The target is a DUF4440 domain-containing protein from Desulfonatronum.

Target sequence: MRTVDKDFFNTQVSRPGGSVDDFVNKLPLTATIRRTIMLWLKNSLATSALAIFLLLGLSAQSNAMDNLEAIDTVRMNFNAASMASDALAVADLLDKDAVWVPAGQVAILGREAIKAFYVNRFTDKRTVITLHPGAIQLMGDWAVLHSTFSRLDADRLNREEQTYSGNYLWVLRKQPDGNWKVAYDIWNEVADE

Starting minibinder: MLTIYMEKLSEDTLYVEMKNDDVTNGAYIEFKKDEDGNKILQISAASKTKDGKKSLTVVEYKA

This is the structural model for those sequences.
């Protein structure tokens, strides 16, 4: 893991306000783009070449929807593993070389170290993590999923409870067998009052 | 307040920023070549807490 200049964040992060969910939800194919395609179809005699482009686009869109569903299933399986206090089930969702970056802590490198992190967390407390669904950006065999989450920690001995709210970002990689694994997680959180 | 901002800066680069009242995280997710010309996915992530603590990490994966 390389160290980046400490000013990297401040010099490259300059956007005030705004939700990523709002941003992503407003960026899909605009009515303008769709209208332009429709007008081009009405004015073209090259129907065979355009039909080939449309068929390739429809096939690509179908494959993208399958990948989006698979990635969302990984999110739901993580939530289920947390509910069951099952660190092995969490580890099964991870790439072998996955990296976990907990808020304010040193990065945890590798599936086995991350499994141990959850073994310790589930031993000390009942921890229920709910990753909310969010925007998914596909980039070939890689994907970025980001949203908010909530976490309930309950001490197993004295039953004291604390809830947290935060943001998470996952980078996922499609494996040769077609399954998606989480390769990277960075999150922040605040304790709820 | 919880906020997330994402922007596709190019065909090969995503920027994500995540904020709450205490912490801001930023990350660049980049498909690029290393110094030897190998294709990699690089994740450069930074955080800053409200009390001024900063962290910077870089992770690379073979693409």
């Amino acid at each position: 893991m390389r160290t980046v200049d400490k000013d990297f964040f401040n010099t490259q992060v300059s956007r005030p306000g705004g939700s990523v969910d709002d941003f992503v939800n407003k960026l899909p194919l605009t009515a303008t783009i769709r209208r332009t395609i429709m007008l081009w179809l009405k004015n073209s005699l090259a129907t065979s070449a355009l039909a080939i482009f449309l068929l390739l686009g429809l096939s690509a869109q179908s494959n993208a929807m399958d990948n989006l569903e698979a990635i969302d299933t990984v999110r739901m399986n993580f939530n289920a593993a947390s509910m069951a206090s099952d660190a092995l089930a969490v580890a099964d969702l991870l790439d072998k070389d996955a990296v976990w970056v907990p808020a304010g802590q040193v990065a945890i490198l590798g599936r086995e170290a991350i499994k141990a992190f959850y073994v310790n967390r589930f031993t000390d407390k009942r921890t229920v993590i709910t990753l909310h669904p969010g925007a998914i950006q596909l980039m070939g065999d890689w994907a970025v999923l980001h949203s908010t989450f909530s976490r309930l920690d309950a001490d197993r001995l004295n039953r004291e409870e604390q809830t947290y709210s935060g943001n998470y970002l996952w980078v996922l990689r499609k494996q040769p067998d077609g399954n998606w694994k989480v390769a990277y997680d960075i999150w922040n959180e605040v304790a709820d009052e | 307040m919880l906020t997330i901002y994402m922007e596709k800066l190019s065909e090969d680069t995503l920027y994500v920023e995540m904020k709450n009242d205490d912490v801001t995280n930023g990350a660049y997710i980049e498909f690029k070549k290393d110094e030897d010309g190998n294709k990699i996915l690089q994740i450069s992530a930074a955080s800053k807490t409200k009390d001024g603590k900063k962290s910077l990490t870089v992770v690379e994966y073979k693409a």

Nothing here is measured: every structure and every outcome is a computed prediction.

Would the Lys54Val mutant be preferred over the starting design, the current lead, for engaging the target?

Prediction: No, the lead binds far better. Lys54, in the binder's fifth strand, only grazes target Lys6, and with valine the complex cannot be modelled with confidence. So faint a contact does not explain the loss.

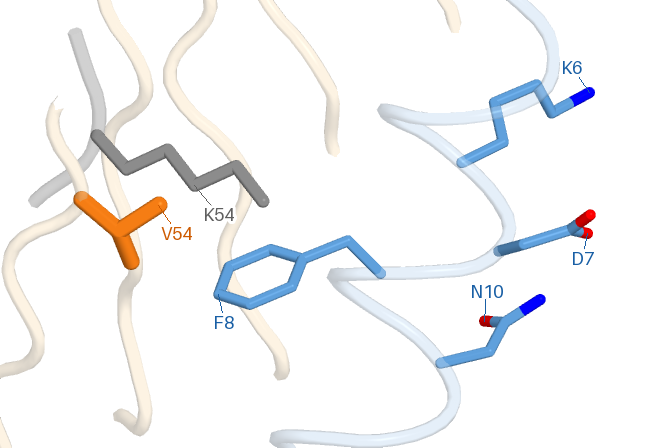
Lys54Val near target Lys6, Asp7, Phe8 and Asn10, with the old side chain gray, the new one orange and target residues blue. The close-ups each come from a single predicted structure, whose polar contacts are dashed; the text follows the consensus of the predictions, so the two can differ.

Would the Tyr28Arg mutant bind the target better or worse than the current lead?

Prediction: Far better, and it becomes the lead. In the binder's third strand, Tyr28 packs against target Phe8 and Gln12 and hydrogen-bonds to Gln12, including its backbone. Arginine keeps only the backbone bond, and the binder shifts. The new placement may suit the target better, but the local contacts do not explain the gain.

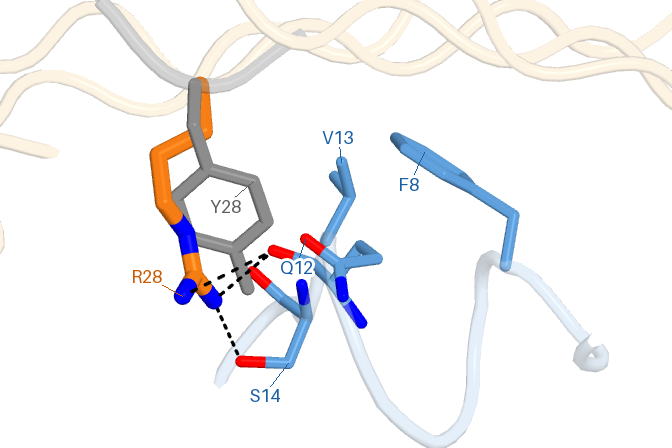
Tyr28Arg with target Phe8, Gln12, Val13 and Ser14.

Relative to the current lead, is the Ser47Phe and Lys48Arg mutant a tighter or a looser binder?

Prediction: Much looser. Both mutations lie in the binder's fourth strand. Ser47 skims target Phe9, whereas phenylalanine rests on Gly104 and Gln105. Lys48 leans on target Phe9, but arginine finds no steady partner. As the binder moves, its Leu2 trades target Thr148 for Asn188, Glu189 and Val190, and its Ile4 leaves His146 and Ser147. Disturbing that end of the interface may outweigh the new packing, though neither mutation can be singled out.

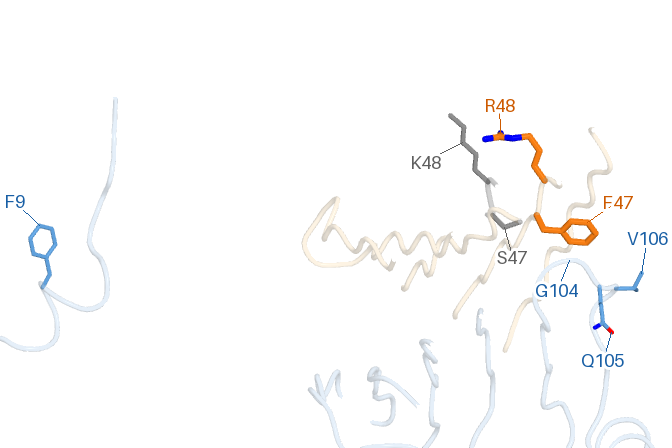
Ser47Phe and Lys48Arg with target Phe9, Gly104, Gln105 and Val106.

True or false: the Leu2Arg and Glu17Phe mutant would outperform the current lead in binding.

Prediction: False, it falls far short. The binder's loop residue Leu2 lies across target Thr148, Ser165, Gly166 and Asn167, and arginine retains only Gly166. In the second strand, Glu17 brushes target Arg15, while phenylalanine packs against Phe9. The pose changes, and binder Asn20 loses a hydrogen bond to the backbone of target Glu189. Losing leucine's compact nonpolar cover is a plausible cost, but either mutation could be responsible.

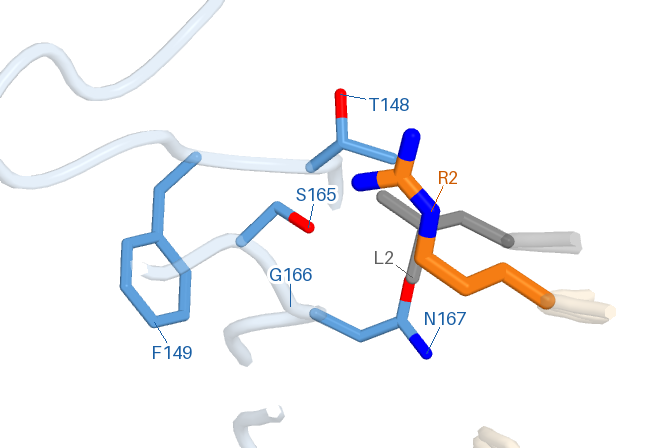
Leu2Arg with target Thr148, Phe149, Ser165, Gly166 and Asn167.

Would the Ala63Phe mutant be preferred over the current lead?

Prediction: No, the lead binds far better. Ala63, the binder's last residue, lightly touches target Trp142 and Arg173. Phenylalanine leaves no reliable pose, perhaps because a large ring cannot fit at this edge.

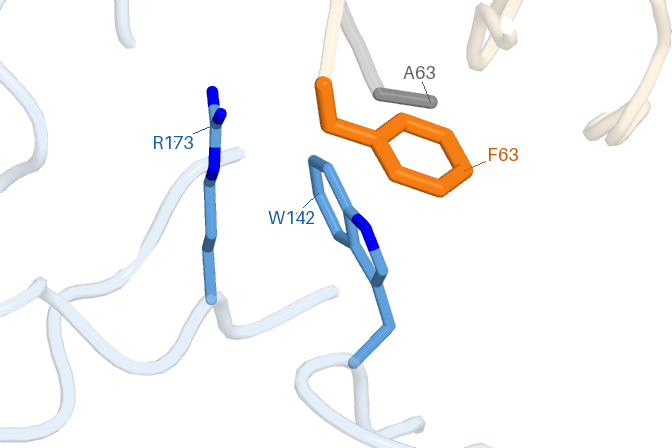
Ala63Phe beside target Trp142 and Arg173.

Would the Leu14Lys mutant bind better or worse than the current lead?

Prediction: Far worse. Leu14, in the binder's second strand, sits against target Val144, and with lysine the binder's placement becomes uncertain. Burying a charge against a nonpolar surface means stripping away its water with little in return, which likely accounts for the loss.

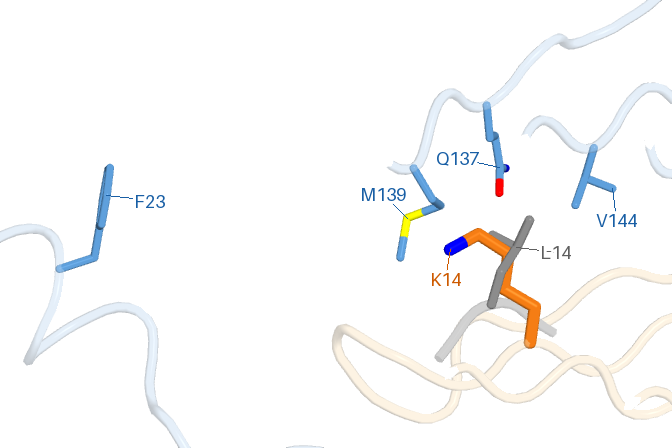
Leu14Lys with target Phe23, Gln137, Met139 and Val144.

Is the Tyr15Leu and Leu56Met mutant a tighter or a looser binder than the current lead?

Prediction: Much looser. Tyr15, in the binder's second strand, covers target Val13, Ser14 and Arg15, while Leu56, in the fifth, meets Val4 and Phe8. Neither replacement holds a steady contact. Binder Asn25 and Thr57 gain packing on target Ile186 and Val101, respectively, and binder Ser47 hydrogen-bonds to the backbone of target Gly104. These gains apparently cannot make up for releasing the target's N-terminal stretch.

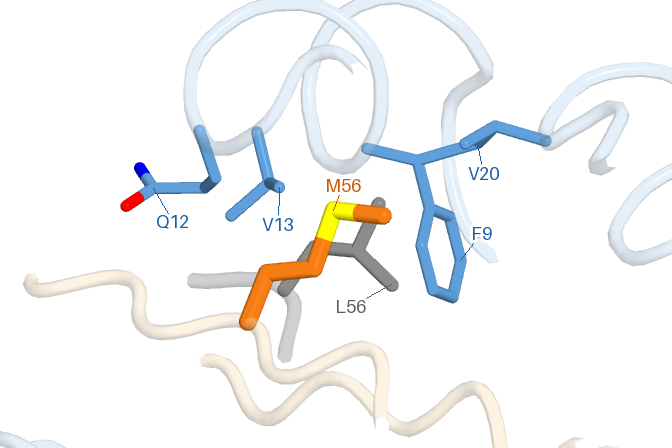
Leu56Met with target Phe9, Gln12, Val13 and Val20, the old binder laid onto the new pose.

True or false: the Leu9Phe and Ile29Ser mutant would bind more strongly than the current lead.

Prediction: False, it is far weaker. Leu9, in the binder's first strand, contacts target Pro16, and Ile29, in the third, nestles against Val144, Leu169 and Val171. The mutant has no dependable pose. A small, polar serine would leave that hydrophobic patch poorly covered, although the added phenylalanine may also contribute.

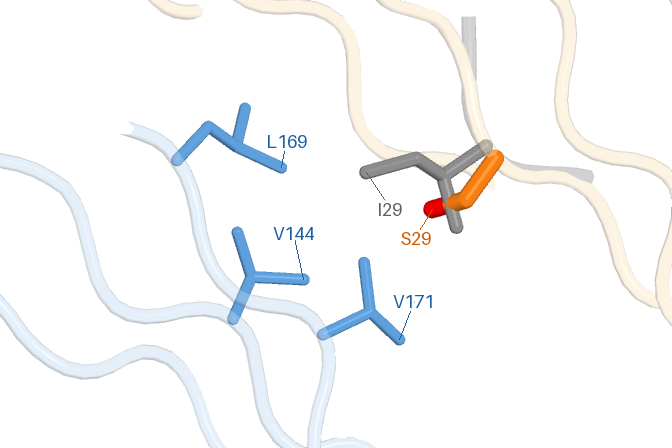
Ile29Ser with target Val144, Leu169 and Val171, the mutant laid onto the earlier design's pose.

Would the Thr3Ser and Leu56Ala mutant be preferred over the current lead?

Prediction: No; they bind about equally, so the lead stays. At position 3, in the binder's first strand, either residue just reaches target Asn167. Alanine gives up Leu56's packing on target Val4 and Phe8. The binder shifts, its Asn25 gaining target Ile186 and its Val59 losing Met1. Leu56's contacts thus seem dispensable, which casts suspicion on Tyr15Leu in the earlier pair without ruling out a problem specific to methionine.

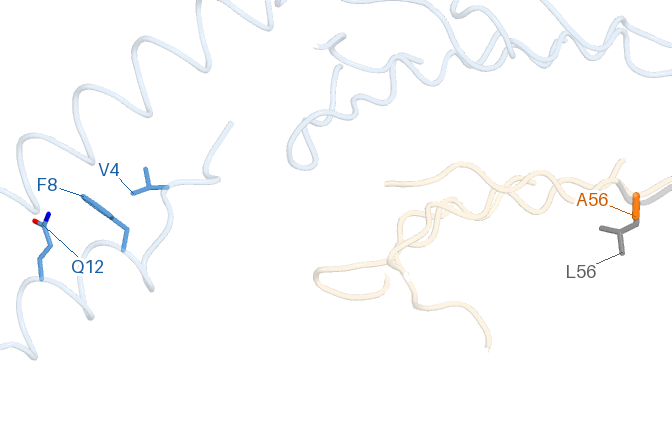
Leu56Ala with target Val4, Phe8 and Gln12.

Would the Thr57Ile mutant bind better or worse than the current lead?

Prediction: Far worse. Thr57, in the binder's fifth strand, makes glancing contact with target Met1, Arg2 and Tyr184; isoleucine packs against Thr3 and Ala107. The binder slides, gaining contacts along target Trp187, Asn188 and Val190. Meanwhile its Leu2, Ile4 and Met6 lose target Thr148, Ser147 and Gln137, respectively. As with Ser47Phe and Lys48Arg, new packing seems a poor exchange for loosening the binder's N-terminal end.

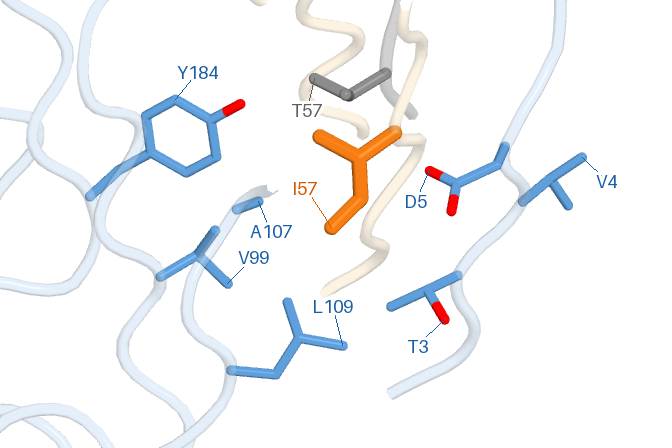
Thr57Ile with target Thr3, Val99, Ala107 and Tyr184.

Relative to the current lead, is the Ile4Thr and Tyr61Phe mutant a tighter or a looser binder?

Prediction: Tighter, and both mutations join Arg28 in the new lead. In the binder's first strand, Ile4 packs against target His146 and Ser147; threonine keeps Ser147 and hydrogen-bonds to His146. In the fifth strand, phenylalanine loses Tyr61's hydrogen bond to the backbone of target Ala183, but keeps the packing on Trp142 and Ala183 and adds Val99 and Tyr184. The pose adjusts, with binder Met6 reaching target Val144 and binder Val59 leaving Met1. A hydroxyl beside histidine and a nonpolar ring in a hydrophobic site both make chemical sense, but their effects cannot be separated.

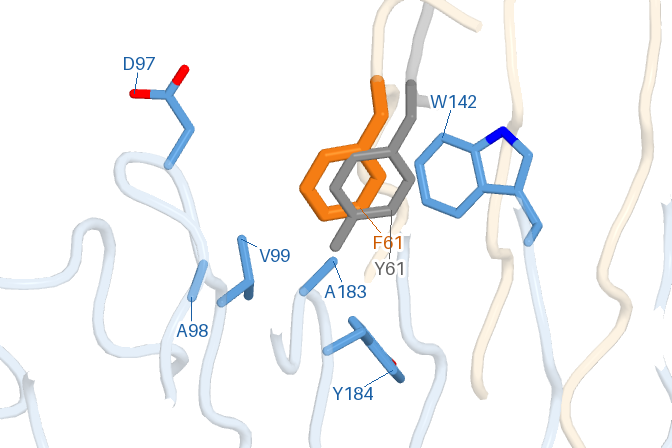
Tyr61Phe with target Val99, Trp142, Ala183 and Tyr184.

True or false: the Leu9Val mutant would outperform the current lead in binding.

Prediction: False, the two roughly tie, and leucine stays. In this lead, Leu9 in the binder's first strand has no lasting target contact, and valine makes none either, so there is probably little to gain or lose.

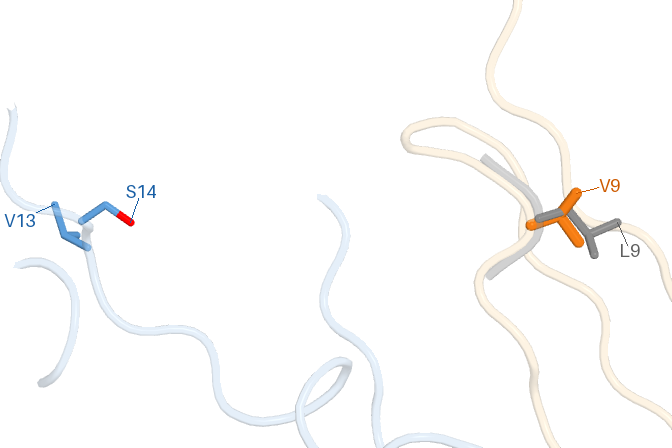
Leu9Val near target Val13 and Ser14.

Would the Lys19Gln mutant be preferred over the current lead?

Prediction: No; binding is about the same, and lysine stays. Position 19, in the binder's second strand, forms a backbone hydrogen bond with target Asn167. Glutamine preserves it, suggesting that the backbone matters more here than the positive charge.

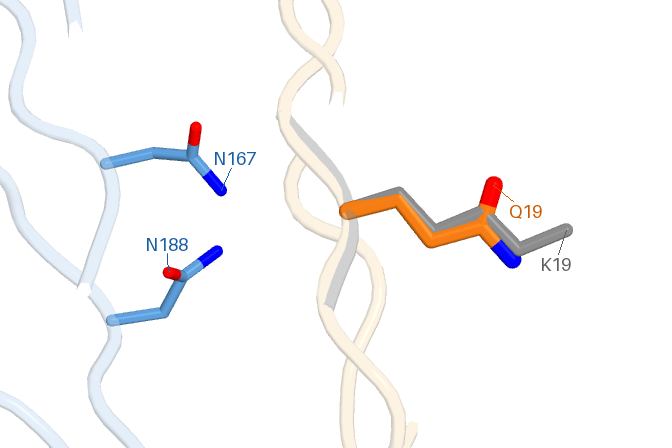
Lys19Gln with target Asn167 and Asn188.

Would the Ala63Val mutant bind better or worse than the current lead?

Prediction: Neither; it is about level and is not adopted. Like alanine, valine at the binder's tip only grazes target Trp142 and Arg173, although binder Phe61 loses touch with target Val99. This edge seems to accept a modest side chain where it did not accept phenylalanine in the previous lead.

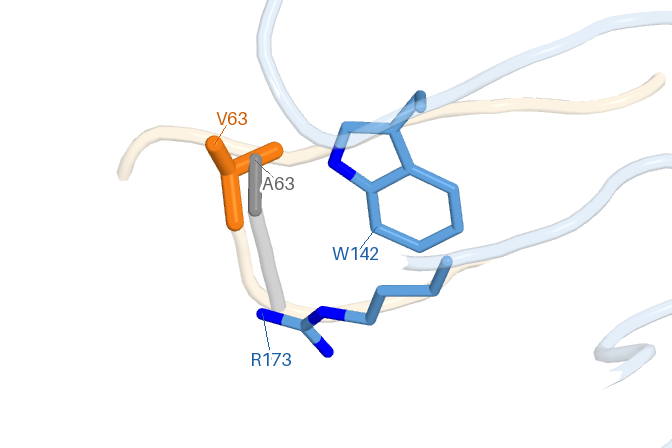
Ala63Val beside target Trp142 and Arg173.

Is the Lys19Asn and Asp22Tyr mutant a tighter or a looser binder than the current lead?

Prediction: Neither; affinity roughly matches, and the lead stays. Asparagine at binder position 19 keeps the backbone bond to target Asn167. In the nearby binder loop, tyrosine rests on target Val190 as Asp22 does. The larger ring finds no additional partner, which may be why it brings no gain.

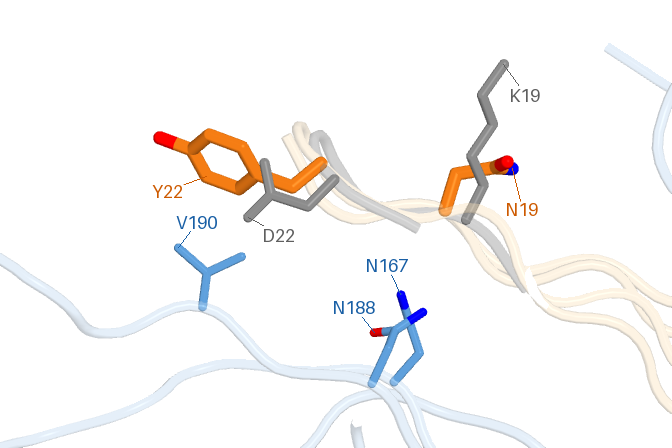
Lys19Asn and Asp22Tyr with target Asn167, Asn188 and Val190.

True or false: the Tyr5Glu mutant would bind more strongly than the current lead.

Prediction: False, they roughly tie, and tyrosine stays. Either residue, in the binder's first strand, makes only marginal contact with target His146. Swapping a ring for a charge probably matters little because this side chain is hardly involved.

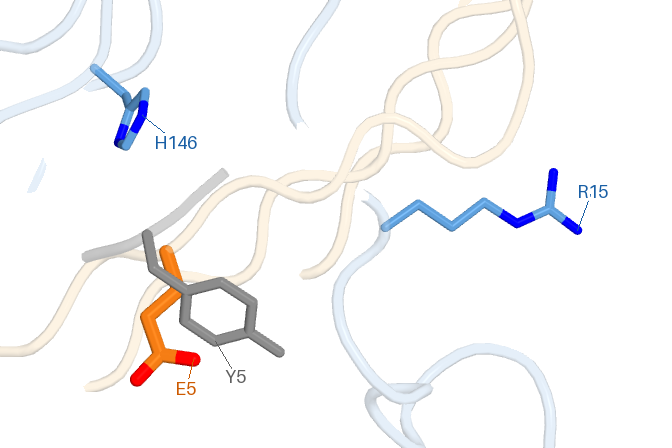
Tyr5Glu near target Arg15 and His146.

The best design overall carries Ile4Thr, Tyr28Arg and Tyr61Phe. It has a confidently modelled interface and is predicted to bind far better than the starting design.

Final sequence: MLTTYMEKLSEDTLYVEMKNDDVTNGARIEFKKDEDGNKILQISAASKTKDGKKSLTVVEFKA

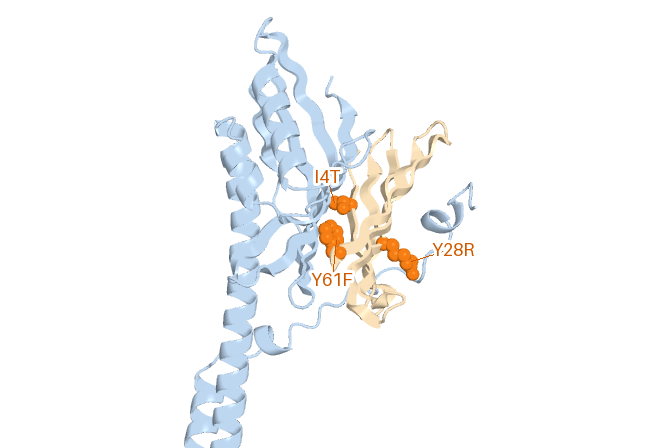
The final complex, with the target pale blue, the binder pale orange and side chains that differ from the start as orange spheres.

The predictions favor a binder that covers the target's strands with nonpolar side chains. Binder Leu14 and Ile29 meet target Val144, Val16 and Met18 cover Leu169, Phe31 and Leu41 lie against Trp142, and Ile43 and Val59 reach Tyr184. Binder Phe61 rests among target Val99, Trp142, Ala183 and Tyr184, while Leu2 covers Thr148, Ser165 and Gly166.

Polar groups complete the modelled fit. Binder Thr4 hydrogen-bonds to target His146, binder Asn20 and Asn25 to target Asn188, and binder positions 19 and 62 make backbone bonds with target Asn167 and Arg173. Arginine is favored over tyrosine at binder position 28, although it holds no steady target contact in the final model. Binder positions 5, 9, 19 and 22 tolerate some variation.

The predictions argue against lysine at binder position 14, valine at 54, isoleucine at 57 and a bulky ring at 63. Less certainly, since these come from paired mutations, they favor keeping Leu2, Tyr15 and Ile29. Above all, they discourage adding contacts elsewhere at the price of pulling the binder's N-terminal end away from target His146, Ser147 and Thr148.